User: The target is a sigma factor from Paracoccus sp. CPCC 101403.

Target sequence: MDESVLACVPGLLKHARGFQLDEERAEDLVATTLTWAIDHVDQFDPRFGIENWLVFITDMLACEVLGKPTPAP

Starting nanobody binder, numbered sequentially along its chain: QVQLQESGGGLEQAGDSLRLSCAASGLTVSDSSMGWFRQAPGKEREFVAYILYNLDRGYYTNSVKGRFTISRDNAKNTVYLQMNSLKPEDTAVYYCARNYDPVGIFNEEGYDYWGQGTQVTVSS

Modelled complex:
Amino acid sequence: MDESVLACVPGLLKHARGFQLDEERAEDLVATTLTWAIDHVDQFDPRFGIENWLVFITDMLACEVLGKPTPAP
Amino acid sequence: QVQLQESGGGLEQAGDSLRLSCAASGLTVSDSSMGWFRQAPGKEREFVAYILYNLDRGYYTNSVKGRFTISRDNAKNTVYLQMNSLKPEDTAVYYCARNYDPVGIFNEEGYDYWGQGTQVTVSS
Repeated sequence: MDESVLACVPGLLKHARGFQLDEERAEDLVATTLTWAIDHVDQFDPRFGIENWLVFITDMLACEVLGKPTPAP
Repeated sequence: QVQLQESGGGLEQAGDSLRLSCAASGLTVSDSSMGWFRQAPGKEREFVAYILYNLDRGYYTNSVKGRFTISRDNAKNTVYLQMNSLKPEDTAVYYCARNYDPVGIFNEEGYDYWGQGTQVTVSS
């Protein structure tokens, strides 16, 4: 995992908190995002951008885990 | 029978705006993750934009971010690509497609249904 991914972590945590999750669950979501990204790094398209891809993975996993996430009521 | 049909393509000047439509039948747009791809002459089909099935949030390739917006209208069972500030580099056939594999959103193999394409030509 290179430094570009680690630099995204504070922004991903802020993004994850928008899913009405407590801090522990937001941290778990980000950790799962990073694991998923490592497992599928061969699918990454640089023209999309690493930060945008990590945000997409976070959103996808939130939808799957939480069913129908509602970031803002 | 699933069908996706793009429309709204045409000849535009640089700086113009154009909205593409992708009308679906045989699938429900509100329950589907959808993407737009484009193919310029002599190039491979490339990812443009994506909308996730239960979030109205668009994801974009860097070259179109800030200029293009993907959206959907569930009542019309239709996905849109709003293209603003068009550039000659945007000249391509645009395709809509239904994503079935979230691992493969950038690749044609991640999509199981495709439209026929609509031509967008942007002159300077």

Expert: All the structures and binding changes discussed here are a computational model's predictions rather than measurements.

User: What does N54T do in the binder's CDR2?

Expert: It performs about the same in silico, so the starting design remains the baseline. N54 only grazes the target's C63 and K68, and T54 has no lasting contact, although binder L55 picks up target F19. There seems to be little to lose at position 54.

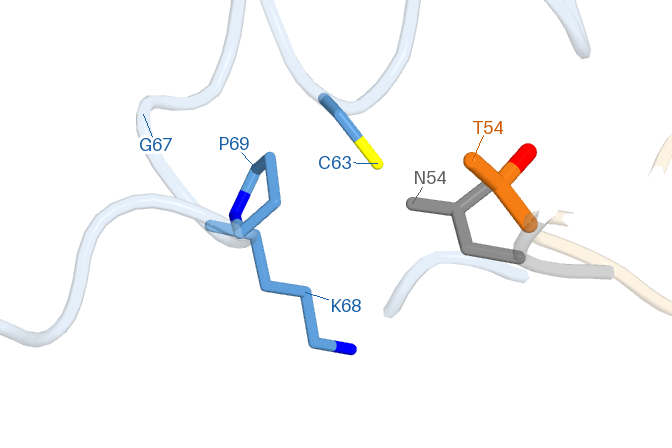
N54T near target C63, G67, K68 and P69, with the old side chain gray, the new one orange and target residues blue. These views use one predicted model apiece and draw its polar contacts as dashes; only those that persist from model to model count as bonds in the text.

User: What about V103L, in CDR3?

Expert: This mutation underperforms in silico and is dropped. V103 rests against the target's W36, H40 and Q43, while leucine keeps only W36 and H40. The longer side chain may be awkward to fit beside those rings.

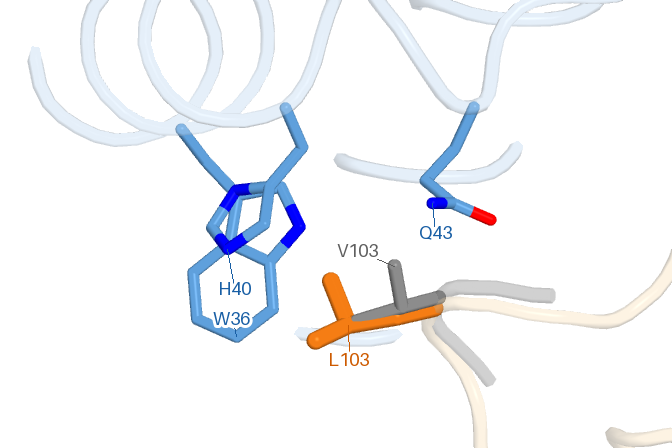
V103L beside target W36, H40 and Q43.

User: And R57L, back in CDR2?

Expert: R57L also underperforms the baseline in silico. Arginine forms a salt bridge with target D59 and a hydrogen bond with target H15. Leucine can make neither and merely brushes D59, and binder L55 loses its packing on that residue too. The acidic side chain probably favors a positive partner.

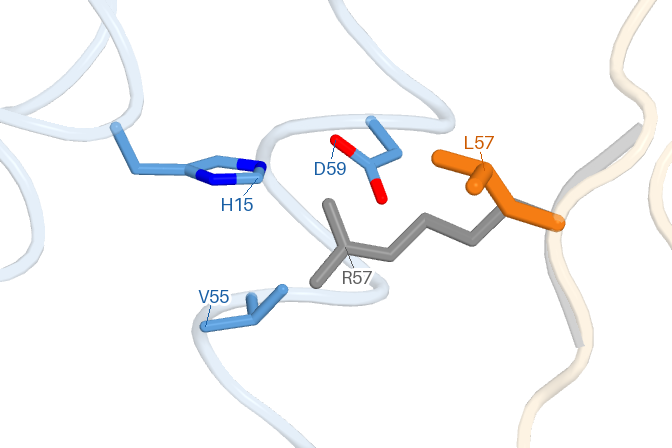
R57L with target H15, V55 and D59.

User: How do D56N, R57K and V103A fare together?

Expert: They outperform the baseline in silico, and all are carried forward. Binder position 56 has no persistent contact before or after. K57 keeps the salt bridge to target D59 without the bond to H15, and A103 retains target W36 and H40 but not Q43.

The contacts don't explain the gain, and no single mutation can take the credit. Since alanine gives up Q43 just as leucine does, size seems a likelier reason for the V103L result than that lost contact.

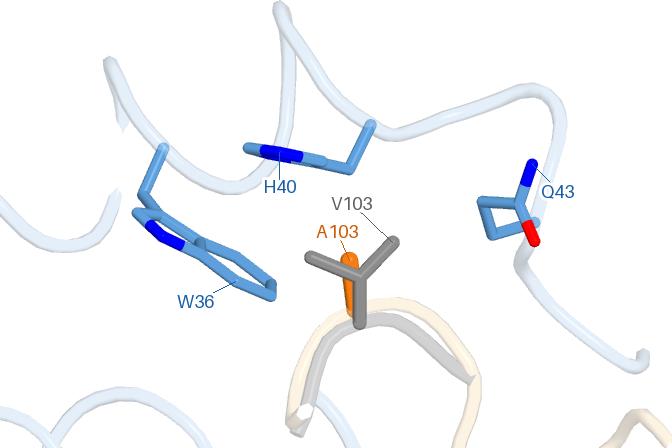
V103A beside target W36, H40 and Q43.

User: What happens with N54Y, Y59K and I105L?

Expert: The variant underperforms by a wide margin in silico, and the model cannot place it reliably. In the baseline, binder N54 lies against target C63 and P69, and binder I105 against target F56. Binder Y59 packs on the target's F48, F56 and D59 and hydrogen-bonds to that aspartate. Losing this versatile ring is a plausible cause, though the other mutations may contribute.

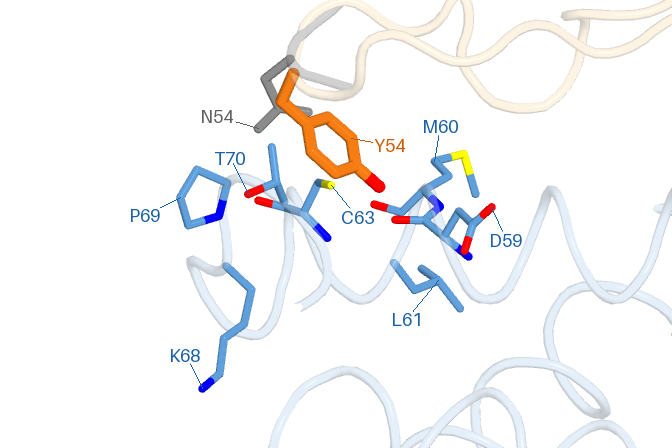
N54Y laid onto the earlier design's pose, with target D59, M60, L61, C63, K68, P69 and T70.

User: How about N54I, K57Y and P102I?

Expert: In silico, this step falls far short of the baseline. I54 keeps target C63 but loses P69, while I102 in CDR3 adds target F56 to proline's contact with M60. Y57 only skims target D59, and the salt bridge is gone. That echoes R57L, suggesting that extra hydrophobic packing does not make up for the charge pair.

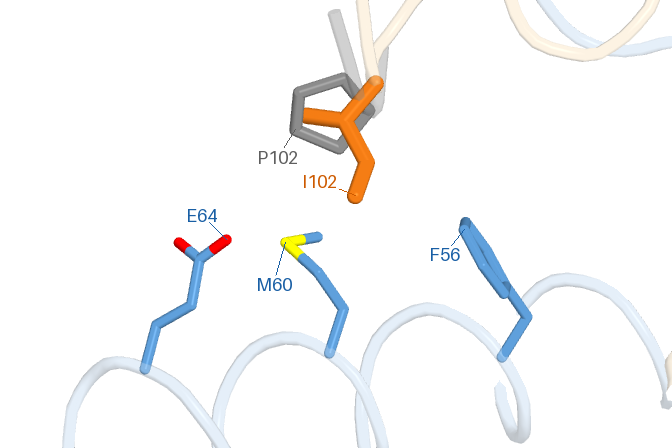
P102I with target F56, M60 and E64.

User: And P102A alone?

Expert: It matches the baseline in silico and is not adopted. Alanine sits against target M60 just as proline does, so a small nonpolar side chain appears sufficient, even without proline's rigid ring.

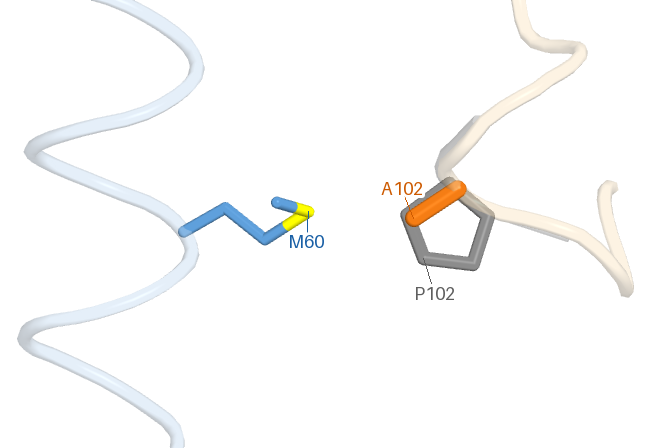
P102A next to target M60.

User: What comes of Y50F, Y59R and F106N?

Expert: They underperform heavily in silico, leaving no trustworthy bound structure. In the baseline, binder Y50 leans on target F56, Y59 spans target F48, F56 and D59, and F106 in CDR3 nestles among target F44, D45, F48 and W53. Y50F removes only a hydroxyl, so I suspect the other mutations more: they take rings away from a largely aromatic surface.

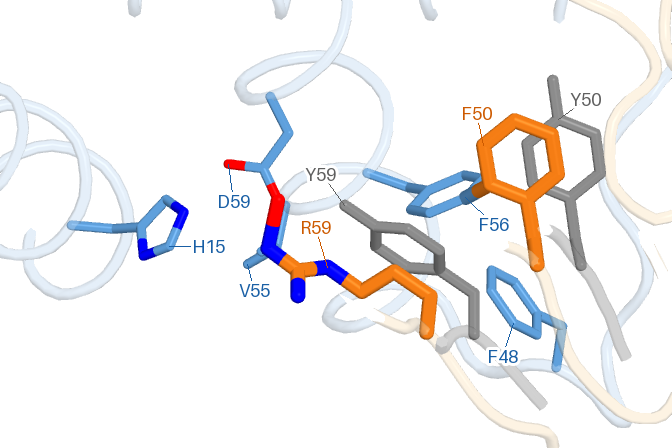
Y59R and Y50F with target H15, F48, V55, F56 and D59.

User: What if P102I, A103N and F106N are combined in CDR3?

Expert: The combination badly underperforms in silico, and its placement is uncertain. It puts polar amides where A103 meets target W36 and H40 and where F106 meets the target's aromatic cluster, and it adds bulk beside target M60. Asparagine is probably a poor partner for those rings, but the effects cannot be separated.

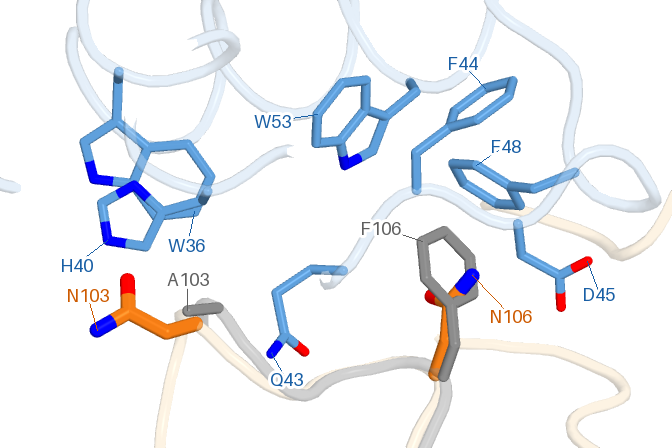
F106N and A103N with target W36, H40, Q43, F44, D45, F48 and W53.

User: How do Y53S, F106E and N107F compare?

Expert: They underperform the baseline sharply in silico. Serine loses binder Y53's faint touch on target C63 and E64. E106 hydrogen-bonds to the backbone of target D45 and still packs on D45 and F48, but lets go of F44 and W53. F107 replaces a hydrogen bond to target Q43 with packing. The new bond at 106 seems poor compensation for putting a charge among aromatic rings.

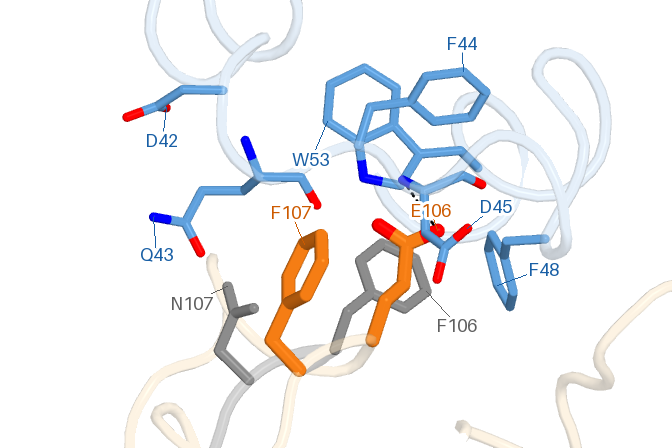
F106E and N107F with target D42, Q43, F44, D45, F48 and W53.

User: What about Y59M, A103L and N107Q?

Expert: This set underperforms markedly in silico, with no dependable binding geometry. Methionine lacks the ring and hydroxyl that binder Y59 presents to target F48, F56 and D59. Leucine at 103 is already unfavorable in the starting design, and glutamine lengthens the side chain that bonds to target Q43. Any of these could matter.

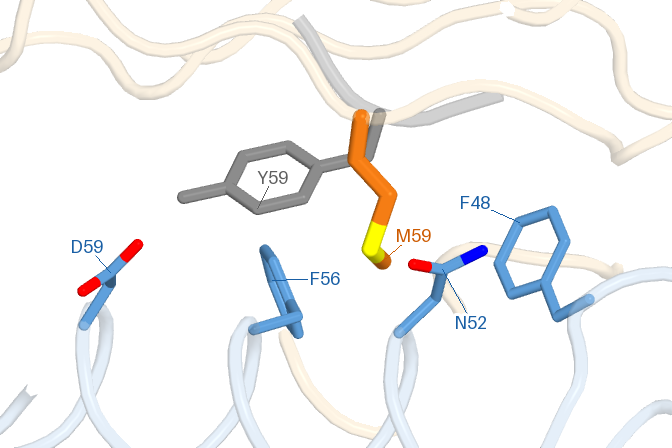
Y59M with target F48, N52, F56 and D59.

User: And L52R, N54R and L55I, all in CDR2?

Expert: Together they outperform in silico and become the baseline. L52 packs on target D59 and M60, whereas R52 lies along target F56 and M60 and forms a salt bridge with E64. R54 trades packing on target C63 and P69 for glancing contact with C63 and T70. I55 keeps target D59 and C63 and adds T70, which also gains a hydrogen bond with binder N56 through the backbone.

Arginine plausibly suits position 52 because its nonpolar stem covers methionine while its tip reaches the acid, though this step does not isolate it.

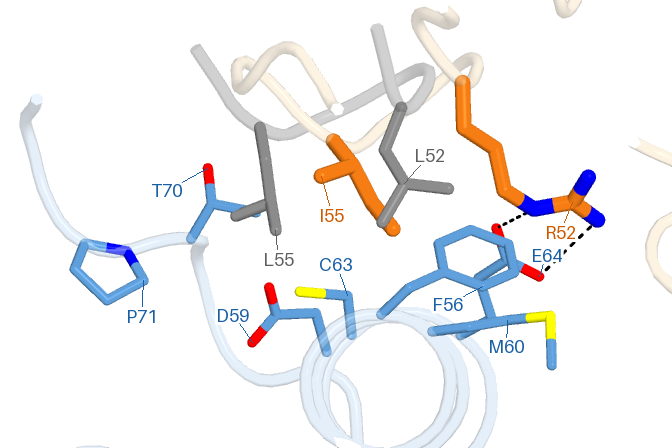
L55I and L52R with target F56, D59, M60, C63, E64, T70 and P71.

User: What do R52L, K57R and A103L do?

Expert: They strongly underperform the baseline in silico. L52 packs on target D59, M60 and C63 but forfeits the E64 salt bridge. R57 still pairs with target D59, and L103 still meets target W36 and H40. Elsewhere, binder I55, N56 and F106 lose their contacts with target D59, T70 and F44, respectively. The missing charge pair and the bulk at 103 are both reasonable suspects.

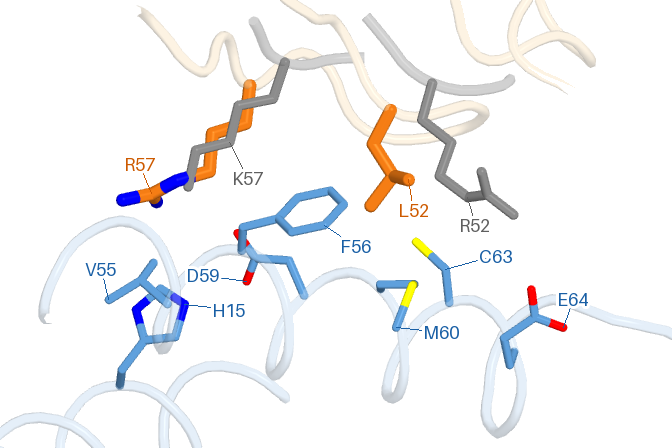
R52L and K57R with target H15, V55, F56, D59, M60, C63 and E64.

User: How about R52Y, I55V and Y59I?

Expert: In silico they underperform severely, and the model finds no convincing arrangement. Tyrosine cannot reproduce R52's salt bridge to target E64, valine shortens the side chain facing target D59, C63 and T70, and isoleucine removes binder Y59's ring and hydroxyl. Every variant lacking that tyrosine loses a reliable placement, although each carries other mutations too.

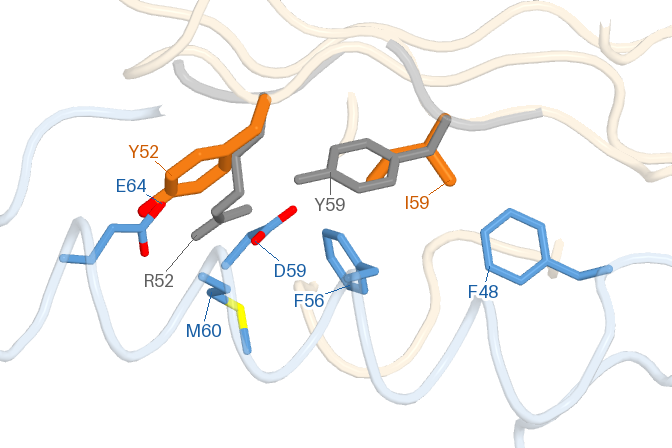
R52Y and Y59I laid onto the earlier design's pose, with target F48, F56, D59, M60 and E64.

User: What is the effect of I55G, K57R and P102A?

Expert: The variant underperforms in silico. R57 preserves the salt bridge to target D59 and A102 stays on target M60, but G55 loses target D59 and C63 and hardly reaches T70. Hydrogen bonds from binder N56 to target T70 and from binder N62 to the backbone of target R47 also disappear. Since P102A alone is neutral on an earlier baseline, removing the side chain at 55 is a likely cause.

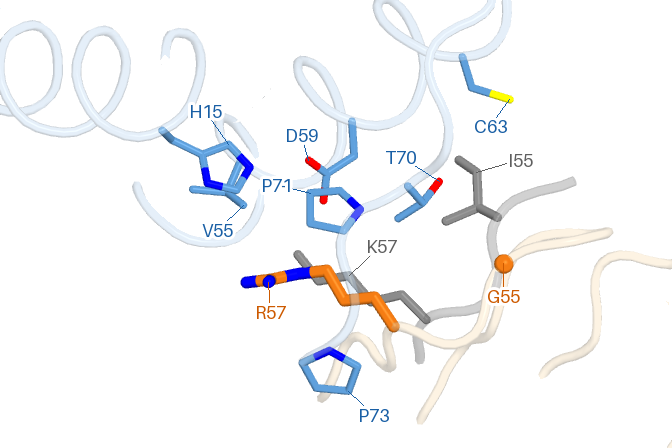
K57R and I55G with target H15, V55, D59, C63, T70, P71 and P73.

User: And Y53H, N56S and G104N?

Expert: This step underperforms greatly in silico. H53, like tyrosine, just brushes target E64, and S56 loses the bond to target T70. N104 packs on and hydrogen-bonds to target Q43, which glycine scarcely reaches, yet binder I55 comes off target D59 and binder P102 off M60. Replacing glycine may reshape CDR3, at a cost that the added bond does not cover.

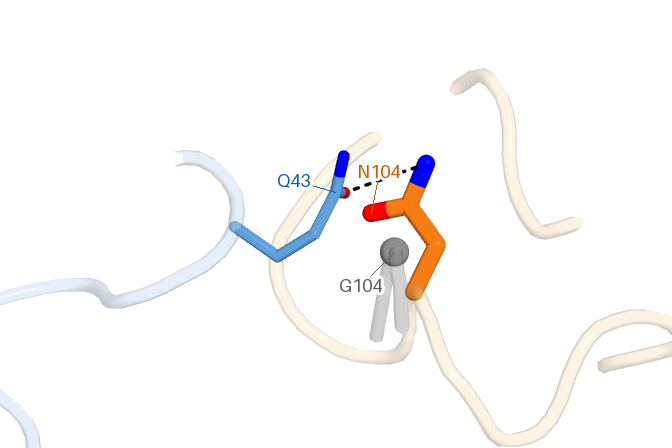
G104N beside target Q43.

User: What does I55F do?

Expert: It outperforms the baseline in silico and is kept. Phenylalanine holds on to target D59, C63 and T70 and extends to P71, and aromatic rings often pack well against proline. Binder K57 also gains target P71, and binder Y53 now hydrogen-bonds to target E64, although binder N56 loses its bond to T70. The larger side chain seems to fill this edge of the site better.

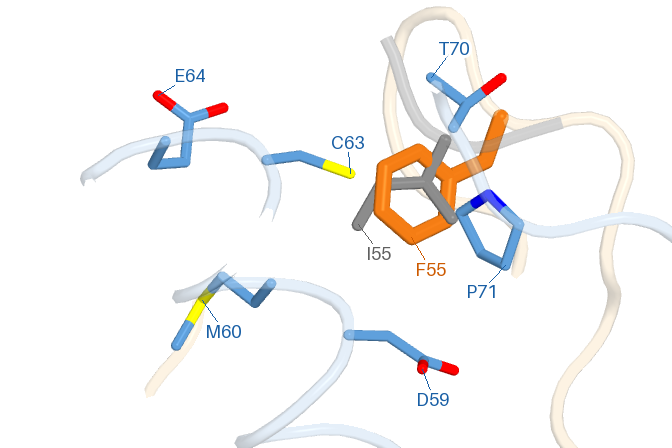
I55F with target D59, M60, C63, E64, T70 and P71.

User: Which design is best overall?

Expert: The one carrying L52R, N54R, L55F, D56N, R57K and V103A. It far outperforms the starting design in silico, and its interface is predicted with confidence.

Final sequence: QVQLQESGGGLEQAGDSLRLSCAASGLTVSDSSMGWFRQAPGKEREFVAYIRYRFNKGYYTNSVKGRFTISRDNAKNTVYLQMNSLKPEDTAVYYCARNYDPAGIFNEEGYDYWGQGTQVTVSS

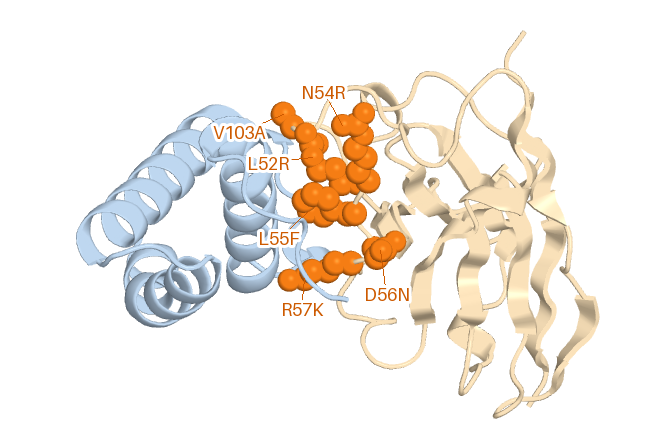
The whole final complex, with the target pale blue, the binder pale orange and side chains that differ from the start as orange spheres.

User: So what does this target want from a binder?

Expert: The predictions favor an aromatic core, with binder Y50, Y59 and F106, helped by I105, covering the target's F44, F48, W53 and F56. Beside it, they favor positive side chains facing the target's helical acids: lysine or arginine at binder 57 for D59, and arginine at 52 for E64. Binder 55 does best with a large hydrophobic ring reaching target C63, T70 and P71.

Small residues seem to suit binder 102 and 103, against target M60, W36 and H40, with glycine at 104 and asparagine at 107 near target Q43. The binder's framework residues E46, F47, T61, N62 and K65 also contact target R47, F48 and N52, but are never varied.

The predictions argue against losing either salt bridge, replacing the rings at binder 59 or 106, putting leucine at 103 or stripping 55 to glycine. Of these, only R57L and V103L are tested alone, so the rest is inferred from combined mutations.